One arginine gives this site its character: it stands on a target helix with its positive charge within reach of the binder, while much of the surrounding surface is greasy. The target is a bacterial UDP-N-acetylglucosamine 2-epimerase domain-containing protein, and the binder is a nanobody, which reaches it with its three variable loops (CDR1 to CDR3).

Target sequence: MKRQAILIFSHELTGEQKKELKDKWGVNRIVPMPEDILETWGNVPPEIPSLKGFVRPVLEWLVKVAFPDDVVLVQGDFGATFIVVNFSLKLGLVPVYSTTKRDVTEEAYPGGEVRQNRIFKHQMFRRYEE

Starting binder sequence: QVQLVESGGGLVQAGGSLRLSCAASGRTSDIVTMGWFRQAPGKEREFVAVVWVANGATDYAHSVKGRFTISRDNAKNTVYLQMNSLKPEDTAVYYCAVLVLSDDVDLERYWGQGTQVTVSS

Modelled complex:
């Protein structure tokens, strides 16, 4: 049917991530955050002691767009993520995160210089477990 | 605070139909889902069906798919469960349940008193 992946995360999906969502998770539609929700998610204030009121717009949006059993990719501030993940589980959604593996590459430059770059490659989407 | 009142239970022969109703009152503006659970004697309460208030999406337990239909009226305060092709194993107390988004930004579940459904052979 029409399983969605709802993105509560501030980066664009890579081709590898899109392929896994389709092939492994049965996702046929990607739902990104609208601009106002993305602004909220990307700018969690470090100086406030409680995030529940701050993330409420994200949760209200999630309720409006999600269908049962949808995948929700949640990555961001630890406290905000915890709230959204628990909320998603109570709704019967499937919250996940991207795991990564560090990869080392080398680039040769004119004059014989070699530089090492360290990048993080997506490995899989993993469920948040209770 | 949300109060839930179920109605429509009763005795019916196998293959028959019943329609359950649940009216919500009190602070209903923050209801996120409305649904039904059931509990047979000596068993744990189990999920039956749910409807999402904001978008009308529904979900069902595997054991009732194709036989039961959940719906909500336009007033958005009453949920129904149409139960067709009833089997003796559907015998249970059926509970209306809602999830409410609280002022503390948490999901709180509220339950009705339950209504008995008995399906005889």
């Amino acid at each position: 049917m029409k399983r969605q992946a709802i993105l509560i995360f501030s980066h664009e999906l890579t081709g590898e991530q899109k392929k896994e969502l389709k092939d492994k998770w049965g996702v046929n539609r990607i739902v990104p955050m609208p601009e106002d929700i993305l602004e909220t998610w990307g700018n969690v204030p470090p100086e406030i002691p409680s995030l529940k009121g701050f993330v409420r717009p994200v949760l209200e949006w999630l309720v409006k767009v999600a269908f049962p059993d949808d995948v929700v990719l949640v990555q961001g501030d630890f406290g905000a993520t915890f709230i959204v993940v628990n909320f998603s589980l109570k709704l019967g959604l499937v919250p996940v995160y991207s795991t990564t593996k560090r990869d080392v590459t080398e680039e040769a430059y004119p004059g014989g210089e070699v530089r090492q770059n360290r990048i993080f490659k997506h490995q899989m989407f993993r469920r948040y477990e209770e | 605070q949300v109060q839930l009142v179920e109605s429509g239970g009763g005795l019916v022969q196998a293959g028959g139909s019943l329609r359950l109703s649940c009216a919500a009152s009190g602070r209903t503006s923050d209801i996120v889902t409305m649904g039904w659970f059931r509990q047979a004697p000596g068993k744990e309460r189990e999920f039956v069906a749910v409807v999402w208030v904001a978008n009308g999406a529904t979900d069902y337990a595997h054991s009732v798919k194709g036989r039961f239909t959940i719906s909500r009226d336009n007033a958005k305060n009453t949920v129904y469960l149409q139960m067709n092709s009833l089997k003796p194993e559907d015998t249970a107390v059926y509970y209306c349940a809602v999830l409410v988004l609280s002022d503390d930004v948490d999901l709180e579940r509220y339950w009705g008193q339950g209504t008995q459904v008995t399906v005889s052979s």

Residues are numbered sequentially along each chain, not by an antibody scheme. The arginine is target Arg56. Around it lie Leu59, Val63 and Phe87 on helices, and Lys52, Gly53, Phe67 and Pro68 in loops. Binder CDR2 covers Phe67 and Pro68, CDR3 runs between Arg56 and Leu91, and CDR1 touches Val63.

Everything here is computed: the structures are models, and each verdict comes from a structure prediction model's interface score, not from an assay. Each mutant carries one substitution and is compared with the incumbent, the best design so far.

### Mutant 1: Leu107Ile

Problem: A colleague thinks that Leu107Ile, in CDR3 of the starting binder, binds the target more poorly than the incumbent. Is that right?

Solution: Yes, the colleague is right as far as the prediction goes: binding is weaker, and the starting design remains the incumbent. Leu107 packs against target Phe87, Lys90 and Leu91. Ile107 keeps the first two and adds a hydrogen bond from its own backbone to Lys90, but loses Leu91. The likely reason is shape, since isoleucine is just as greasy but branches nearer the backbone.

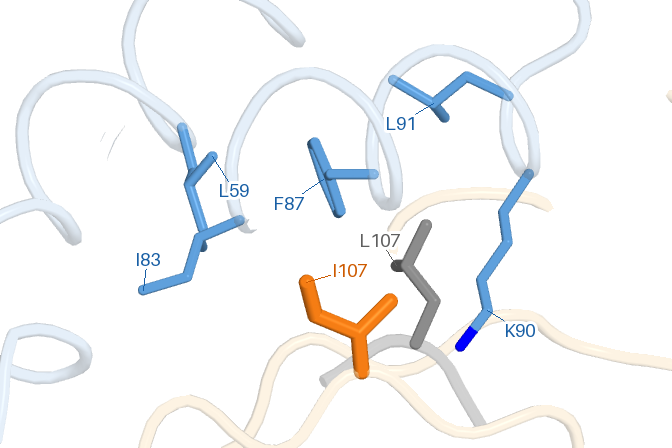
Leu107Ile, with the old side chain in gray, the new one in orange, and target residues Leu59, Ile83, Phe87, Lys90 and Leu91 in blue. Throughout, dashed lines are the polar contacts of just the one model drawn; only those that persist from model to model count as bonds in the text.

### Mutant 2: Leu107Tyr

Problem: Is the binder improved by Leu107Tyr, at the same CDR3 position?

Solution: It appears not; predicted binding worsens greatly, and the incumbent stays. Tyr107 still packs on target Phe87 and Lys90, and its side chain hydrogen-bonds to the backbone of Ile83. Contact with Leu91 is lost again. Tyrosine is probably too bulky and polar to replace leucine here, and the new hydrogen bond does not make up for it.

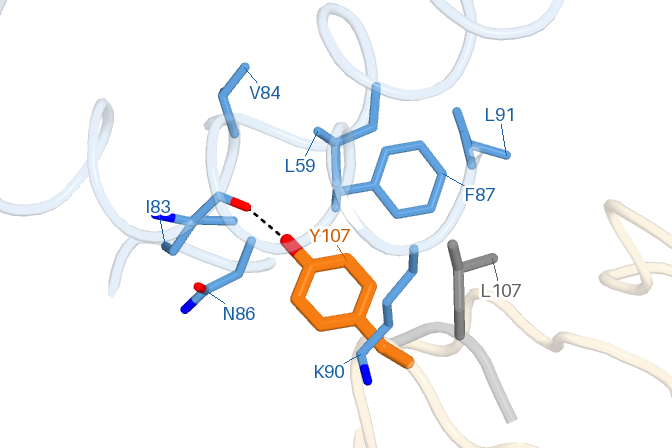
Leu107Tyr, shown with target residues Leu59, Ile83, Val84, Asn86, Phe87, Lys90 and Leu91.

### Mutant 3: Val105Asp

Problem: Characterise the binding outcome of Val105Asp, in CDR3 beside target Arg56.

Solution: Improved binding is predicted, and this mutant becomes the incumbent. Val105 merely packs on target Lys52 and Arg56. Asp105 forms a salt bridge with Arg56, hydrogen-bonds to the backbone of Gly53 and packs on Leu59. Its neighbor Asp104 also gains a salt bridge with Lys52. A negative charge plausibly suits this positively charged patch better than a greasy side chain does.

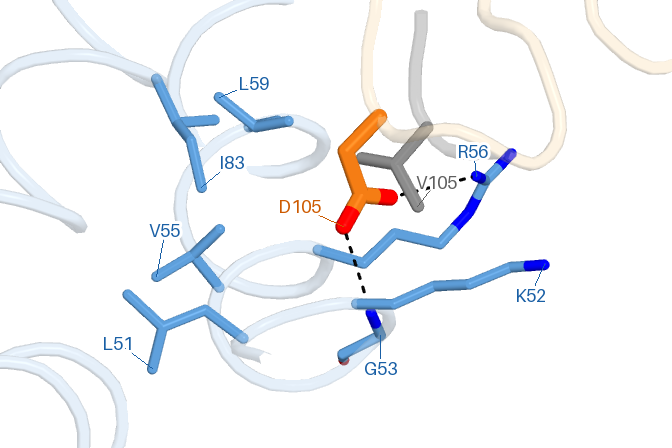
Val105Asp, shown with target residues Leu51, Lys52, Gly53, Val55, Arg56, Leu59 and Ile83.

### Mutant 4: Ala57Tyr

Problem: Is the Ala57Tyr mutant, changed in CDR2, worse at binding than the incumbent?

Solution: No, the two are predicted to be comparable, so the incumbent stays. Ala57 makes a small contact with target Phe67; Tyr57 spreads over Met1, Phe67 and Pro68. Meanwhile, binder Trp52 loses Leu93 and binder Asp59 loses Pro68. The gains and losses may roughly cancel.

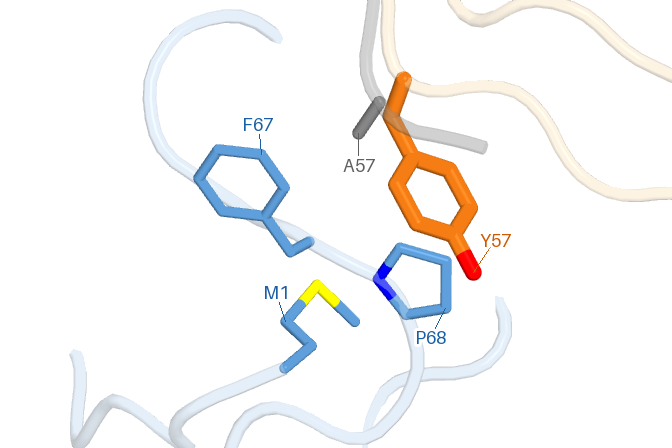
Ala57Tyr, shown with target residues Met1, Phe67 and Pro68.

### Mutant 5: Trp52Gln

Problem: Does Trp52Gln, in CDR2, render the binder less effective at binding the target?

Solution: Yes, much less effective by prediction, and the incumbent stays. Trp52 packs across target Ala66, Phe67, Pro68, Leu91 and Leu93. Gln52 instead hydrogen-bonds to the backbone of Val63, Lys64 and Ala66, and packs only on Lys64 and Phe67. The modelled pose shifts, and the salt bridge between binder Asp30 and Arg56 disappears. A small polar side chain is probably a poor substitute for a broad aromatic one on this greasy surface.

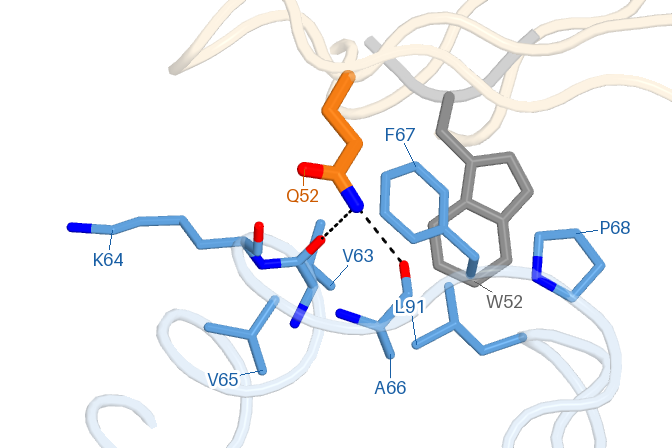
Trp52Gln, shown with target residues Val63, Lys64, Val65, Ala66, Phe67, Pro68 and Leu91.

### Mutant 6: Val32Trp

Problem: What's the verdict on Val32Trp, in CDR1?

Solution: Unfavourable, with much weaker predicted binding; the incumbent stays. Val32 packs on target Val63 alone, whereas Trp32 reaches Leu59, Glu60, Val63 and Phe87. Yet CDR3 loses the Ser102 backbone hydrogen bond to Arg56, the Asp104 salt bridge with Lys52 and the Asp105 hydrogen bond to Gly53. The larger side chain may gain its own contacts by disturbing better ones nearby.

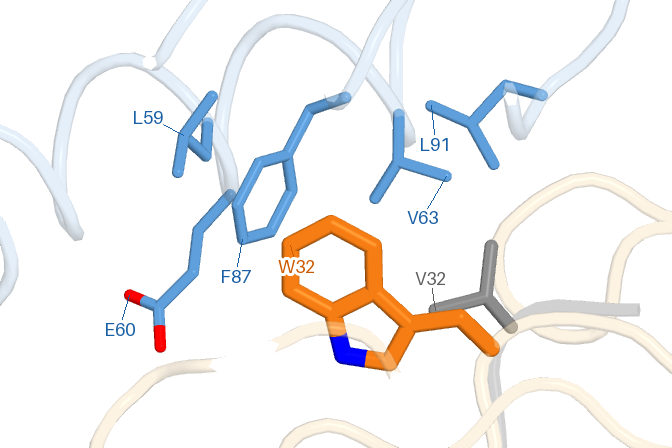
Val32Trp, shown with target residues Leu59, Glu60, Val63, Phe87 and Leu91.

### Mutant 7: Thr58Val

Problem: A colleague expects the Thr58Val mutant, changed in CDR2, to bind more poorly than the incumbent. Is that so?

Solution: No, predicted binding is comparable, and the incumbent stays. Both Thr58 and Val58 only graze target Pro68. With so little contact at stake, trading a hydroxyl for a methyl probably has little to act on.

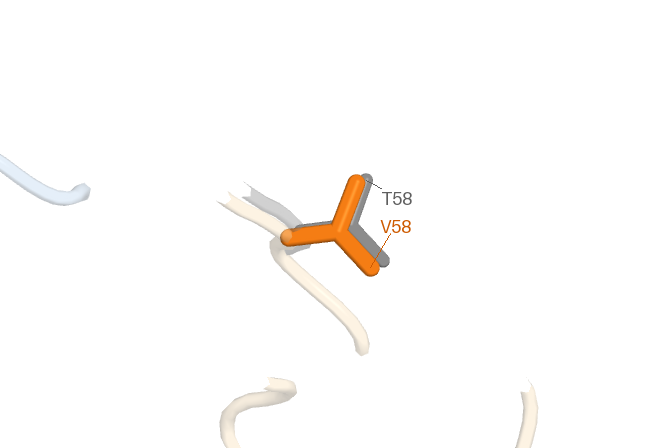
Thr58Val, where no target residue is close enough to be drawn.

### Mutant 8: Asp105Glu

Problem: Is the incumbent improved by Asp105Glu, which keeps the negative charge but lengthens the side chain?

Solution: It appears not; binding is predicted to worsen, and Asp105 stays. Glu105 packs on target Lys52, Gly53, Arg56 and Leu59 and hydrogen-bonds to the backbone of Gly53 and Arg56, but the salt bridge with Arg56 is gone. The extra length is the likely culprit, so negative charge alone is not enough here.

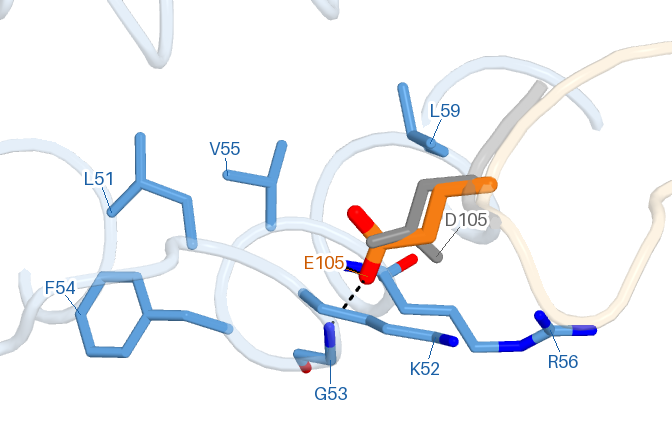
Asp105Glu, shown with target residues Leu51, Lys52, Gly53, Phe54, Val55, Arg56 and Leu59.

### Mutant 9: Trp52Arg

Problem: Characterise the binding outcome of Trp52Arg, in CDR2.

Solution: Severely impaired binding is predicted, and the incumbent stays. Arg52 still packs on target Phe67, Pro68 and Leu91 but gives up Ala66 and Leu93. Elsewhere, binder Asp30 loses its salt bridge with Arg56, and Ala54 its contact with Lys64. A long, charged side chain seems a poor stand-in for an aromatic one on this surface.

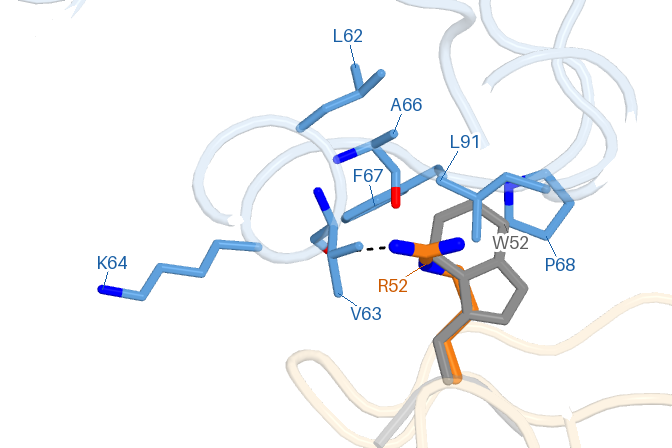
Trp52Arg, shown with target residues Leu62, Val63, Lys64, Ala66, Phe67, Pro68 and Leu91.

### Mutant 10: Asp59Val

Problem: Is the Asp59Val mutant, changed at the edge of CDR2, worse at binding than the incumbent?

Solution: No, it is predicted to be better, and it becomes the new incumbent, carrying both Val105Asp and Asp59Val. Asp59 and Val59 alike pack on target Pro68, while binder Ala54 loses Lys64 and Ala57 loses Phe67. The contact list therefore does not explain the gain. One inference is that a greasy side chain suits a proline better than a charged one does.

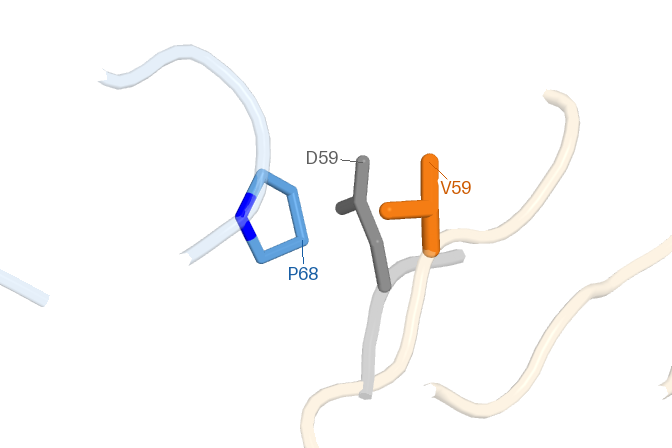
Asp59Val, shown with target residue Pro68.

### Mutant 11: Asp103Glu

Problem: Does Asp103Glu, in CDR3, render the binder less effective at binding the target?

Solution: No; it is predicted to be equally effective, and the incumbent stays. Asp103 lies only at the fringe of target Lys52 and Arg56, and Glu103 at the fringe of Arg56. Binder Asp106 loses a hydrogen bond to Asn86, with no visible cost. The charge is unchanged and the contact slight, which probably accounts for the result.

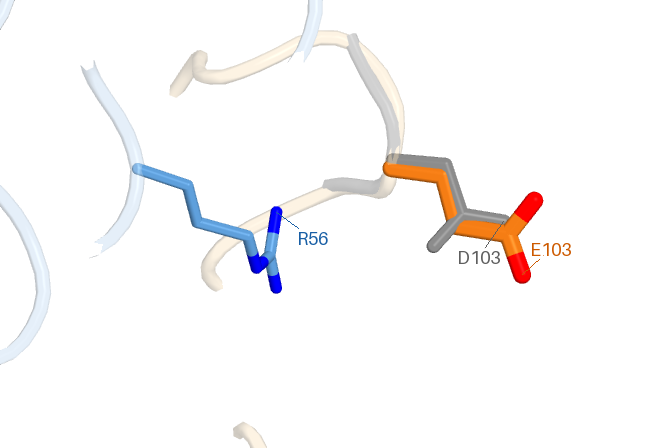
Asp103Glu, shown with target residue Arg56.

### Mutant 12: Trp52Leu

Problem: What's the verdict on Trp52Leu, which keeps position 52 greasy but removes the aromatic ring?

Solution: Unfavourable, with far weaker predicted binding; Trp52 stays. Of the five target residues that Trp52 covers, Leu52 keeps only Pro68. Binder Ala57 picks up Phe67, but the Asp30 salt bridge with Arg56 and the Asp106 hydrogen bond to Asn86 are lost. Leucine is probably too small to cover this surface.

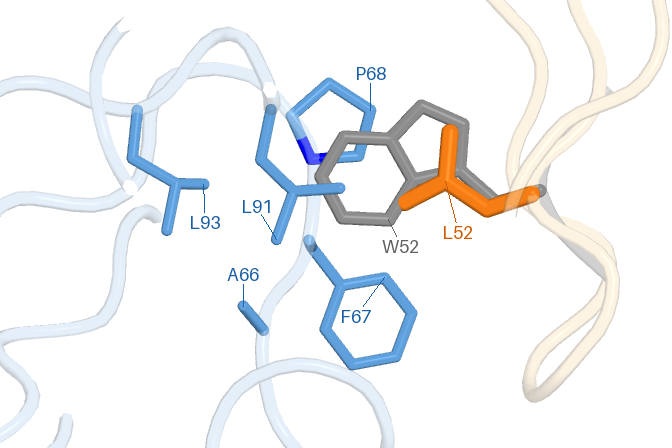
Trp52Leu, shown with target residues Ala66, Phe67, Pro68, Leu91 and Leu93.

### Mutant 13: Leu107Thr

Problem: A colleague believes that Leu107Thr, in CDR3, binds more poorly than the incumbent. Do you agree?

Solution: Yes, the prediction bears the colleague out, and by a wide margin; the incumbent stays. Thr107 packs only on target Phe87, though its backbone hydrogen-bonds to Lys90. Binder Leu99 moves onto Lys90 and Leu91, but Asp30 and Asp105 both lose their salt bridges with Arg56. Threonine is smaller and more polar than leucine, which probably suits this greasy spot poorly.

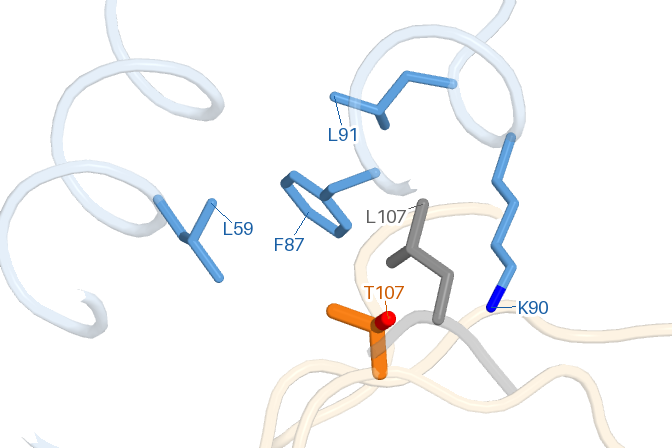
Leu107Thr, shown with target residues Leu59, Phe87, Lys90 and Leu91.

### Mutant 14: Trp52Tyr

Problem: Is the binder improved by Trp52Tyr, which swaps one aromatic side chain for another?

Solution: It appears not; predicted binding is about unchanged, and the incumbent stays. Tyr52 packs on target Pro68 and Leu91 and hydrogen-bonds to the backbone of Leu91, while binder Ala57 gains Phe67. Direct packing on Ala66, Phe67 and Leu93 is lost. An aromatic ring seems to be what this position needs, more than tryptophan itself.

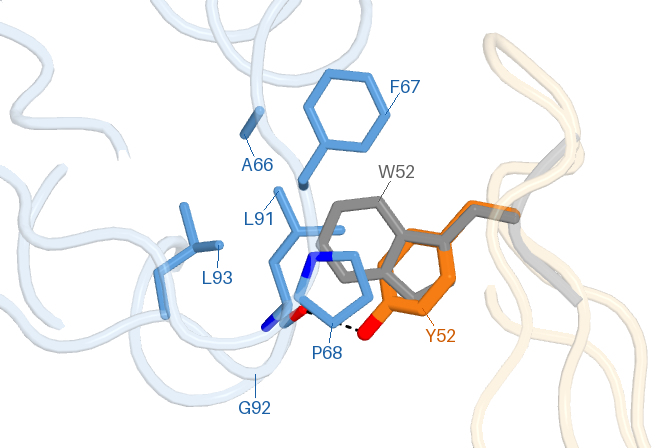
Trp52Tyr, shown with target residues Ala66, Phe67, Pro68, Leu91, Gly92 and Leu93.

### Mutant 15: Asp105His

Problem: Characterise the binding outcome of Asp105His, in CDR3 beside Arg56.

Solution: Unchanged binding is predicted, and the incumbent stays. His105 gives up the salt bridge but hydrogen-bonds to target Arg56 and packs on Lys52, Gly53 and Arg56. The backbone of binder Leu101 adds a hydrogen bond to Arg56, while Asp106 loses Asn86. A polar partner for Arg56 may suffice without a full negative charge.

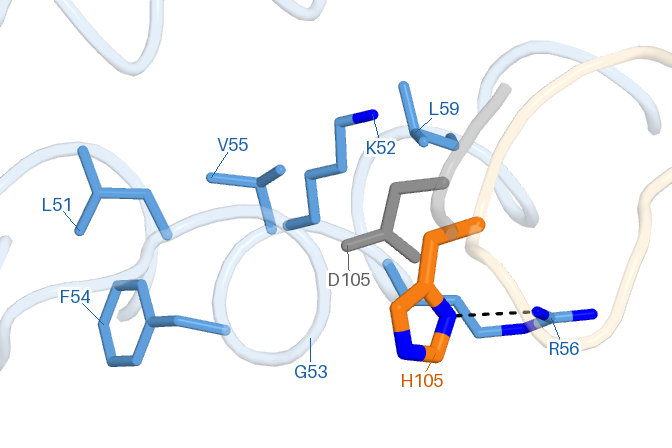
Asp105His, shown with target residues Leu51, Lys52, Gly53, Phe54, Val55, Arg56 and Leu59.

### Mutant 16: Trp52Val

Problem: Is the Trp52Val mutant, changed in CDR2, worse at binding than the incumbent?

Solution: Yes, much worse by prediction, and the incumbent stays. Val52 touches only target Pro68, and binder Asp106 loses its hydrogen bond to Asn86. Like leucine, valine is greasy but probably too small to cover the surface beneath Trp52.

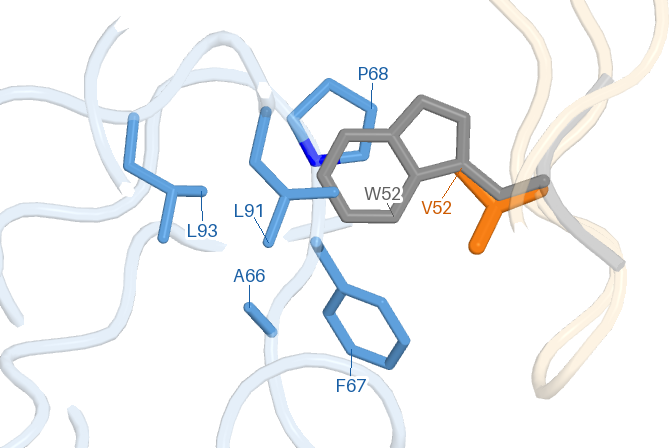
Trp52Val, shown with target residues Ala66, Phe67, Pro68, Leu91 and Leu93.

### The overall best

The best design is the starting nanobody with Val105Asp and Asp59Val, and it is predicted to bind far better than the start.

Final binder sequence: QVQLVESGGGLVQAGGSLRLSCAASGRTSDIVTMGWFRQAPGKEREFVAVVWVANGATVYAHSVKGRFTISRDNAKNTVYLQMNSLKPEDTAVYYCAVLVLSDDDDLERYWGQGTQVTVSS

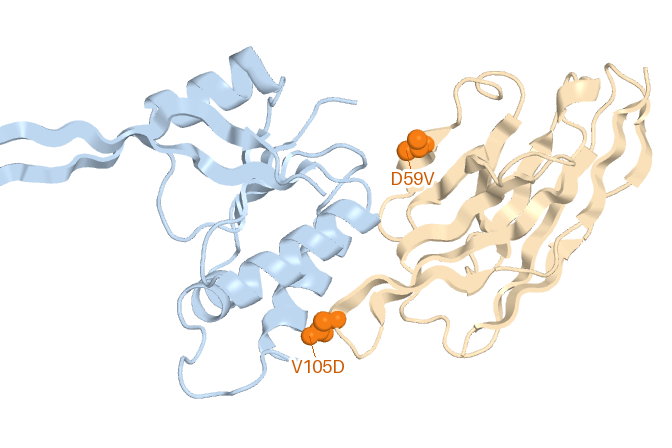
The whole final complex, with the target in pale blue, the binder in pale orange, and the side chains that differ from the start as orange spheres.

### What this target wants from a binder

The predictions favor a broad aromatic side chain at binder position 52, over target Phe67, Pro68 and Leu91. Tryptophan and tyrosine score alike there, while glutamine, arginine, leucine and valine all fall far behind. Position 107 favors leucine against Phe87, Lys90 and Leu91; isoleucine is worse, and tyrosine and threonine much worse.

Beside Arg56, position 105 favors a compact polar side chain. Aspartate beats valine, histidine matches aspartate, and glutamate falls short despite its charge. At position 59, next to Pro68, valine is favored over aspartate, though the contacts leave the reason open. Position 32 is better left small, since tryptophan there comes with losses in CDR3.

The single changes tried at positions 57, 58 and 103 make little predicted difference. The thing to avoid is judging a substitution by its new contacts alone: Val32Trp and Leu107Tyr both gain some, and both are predicted to bind much more weakly.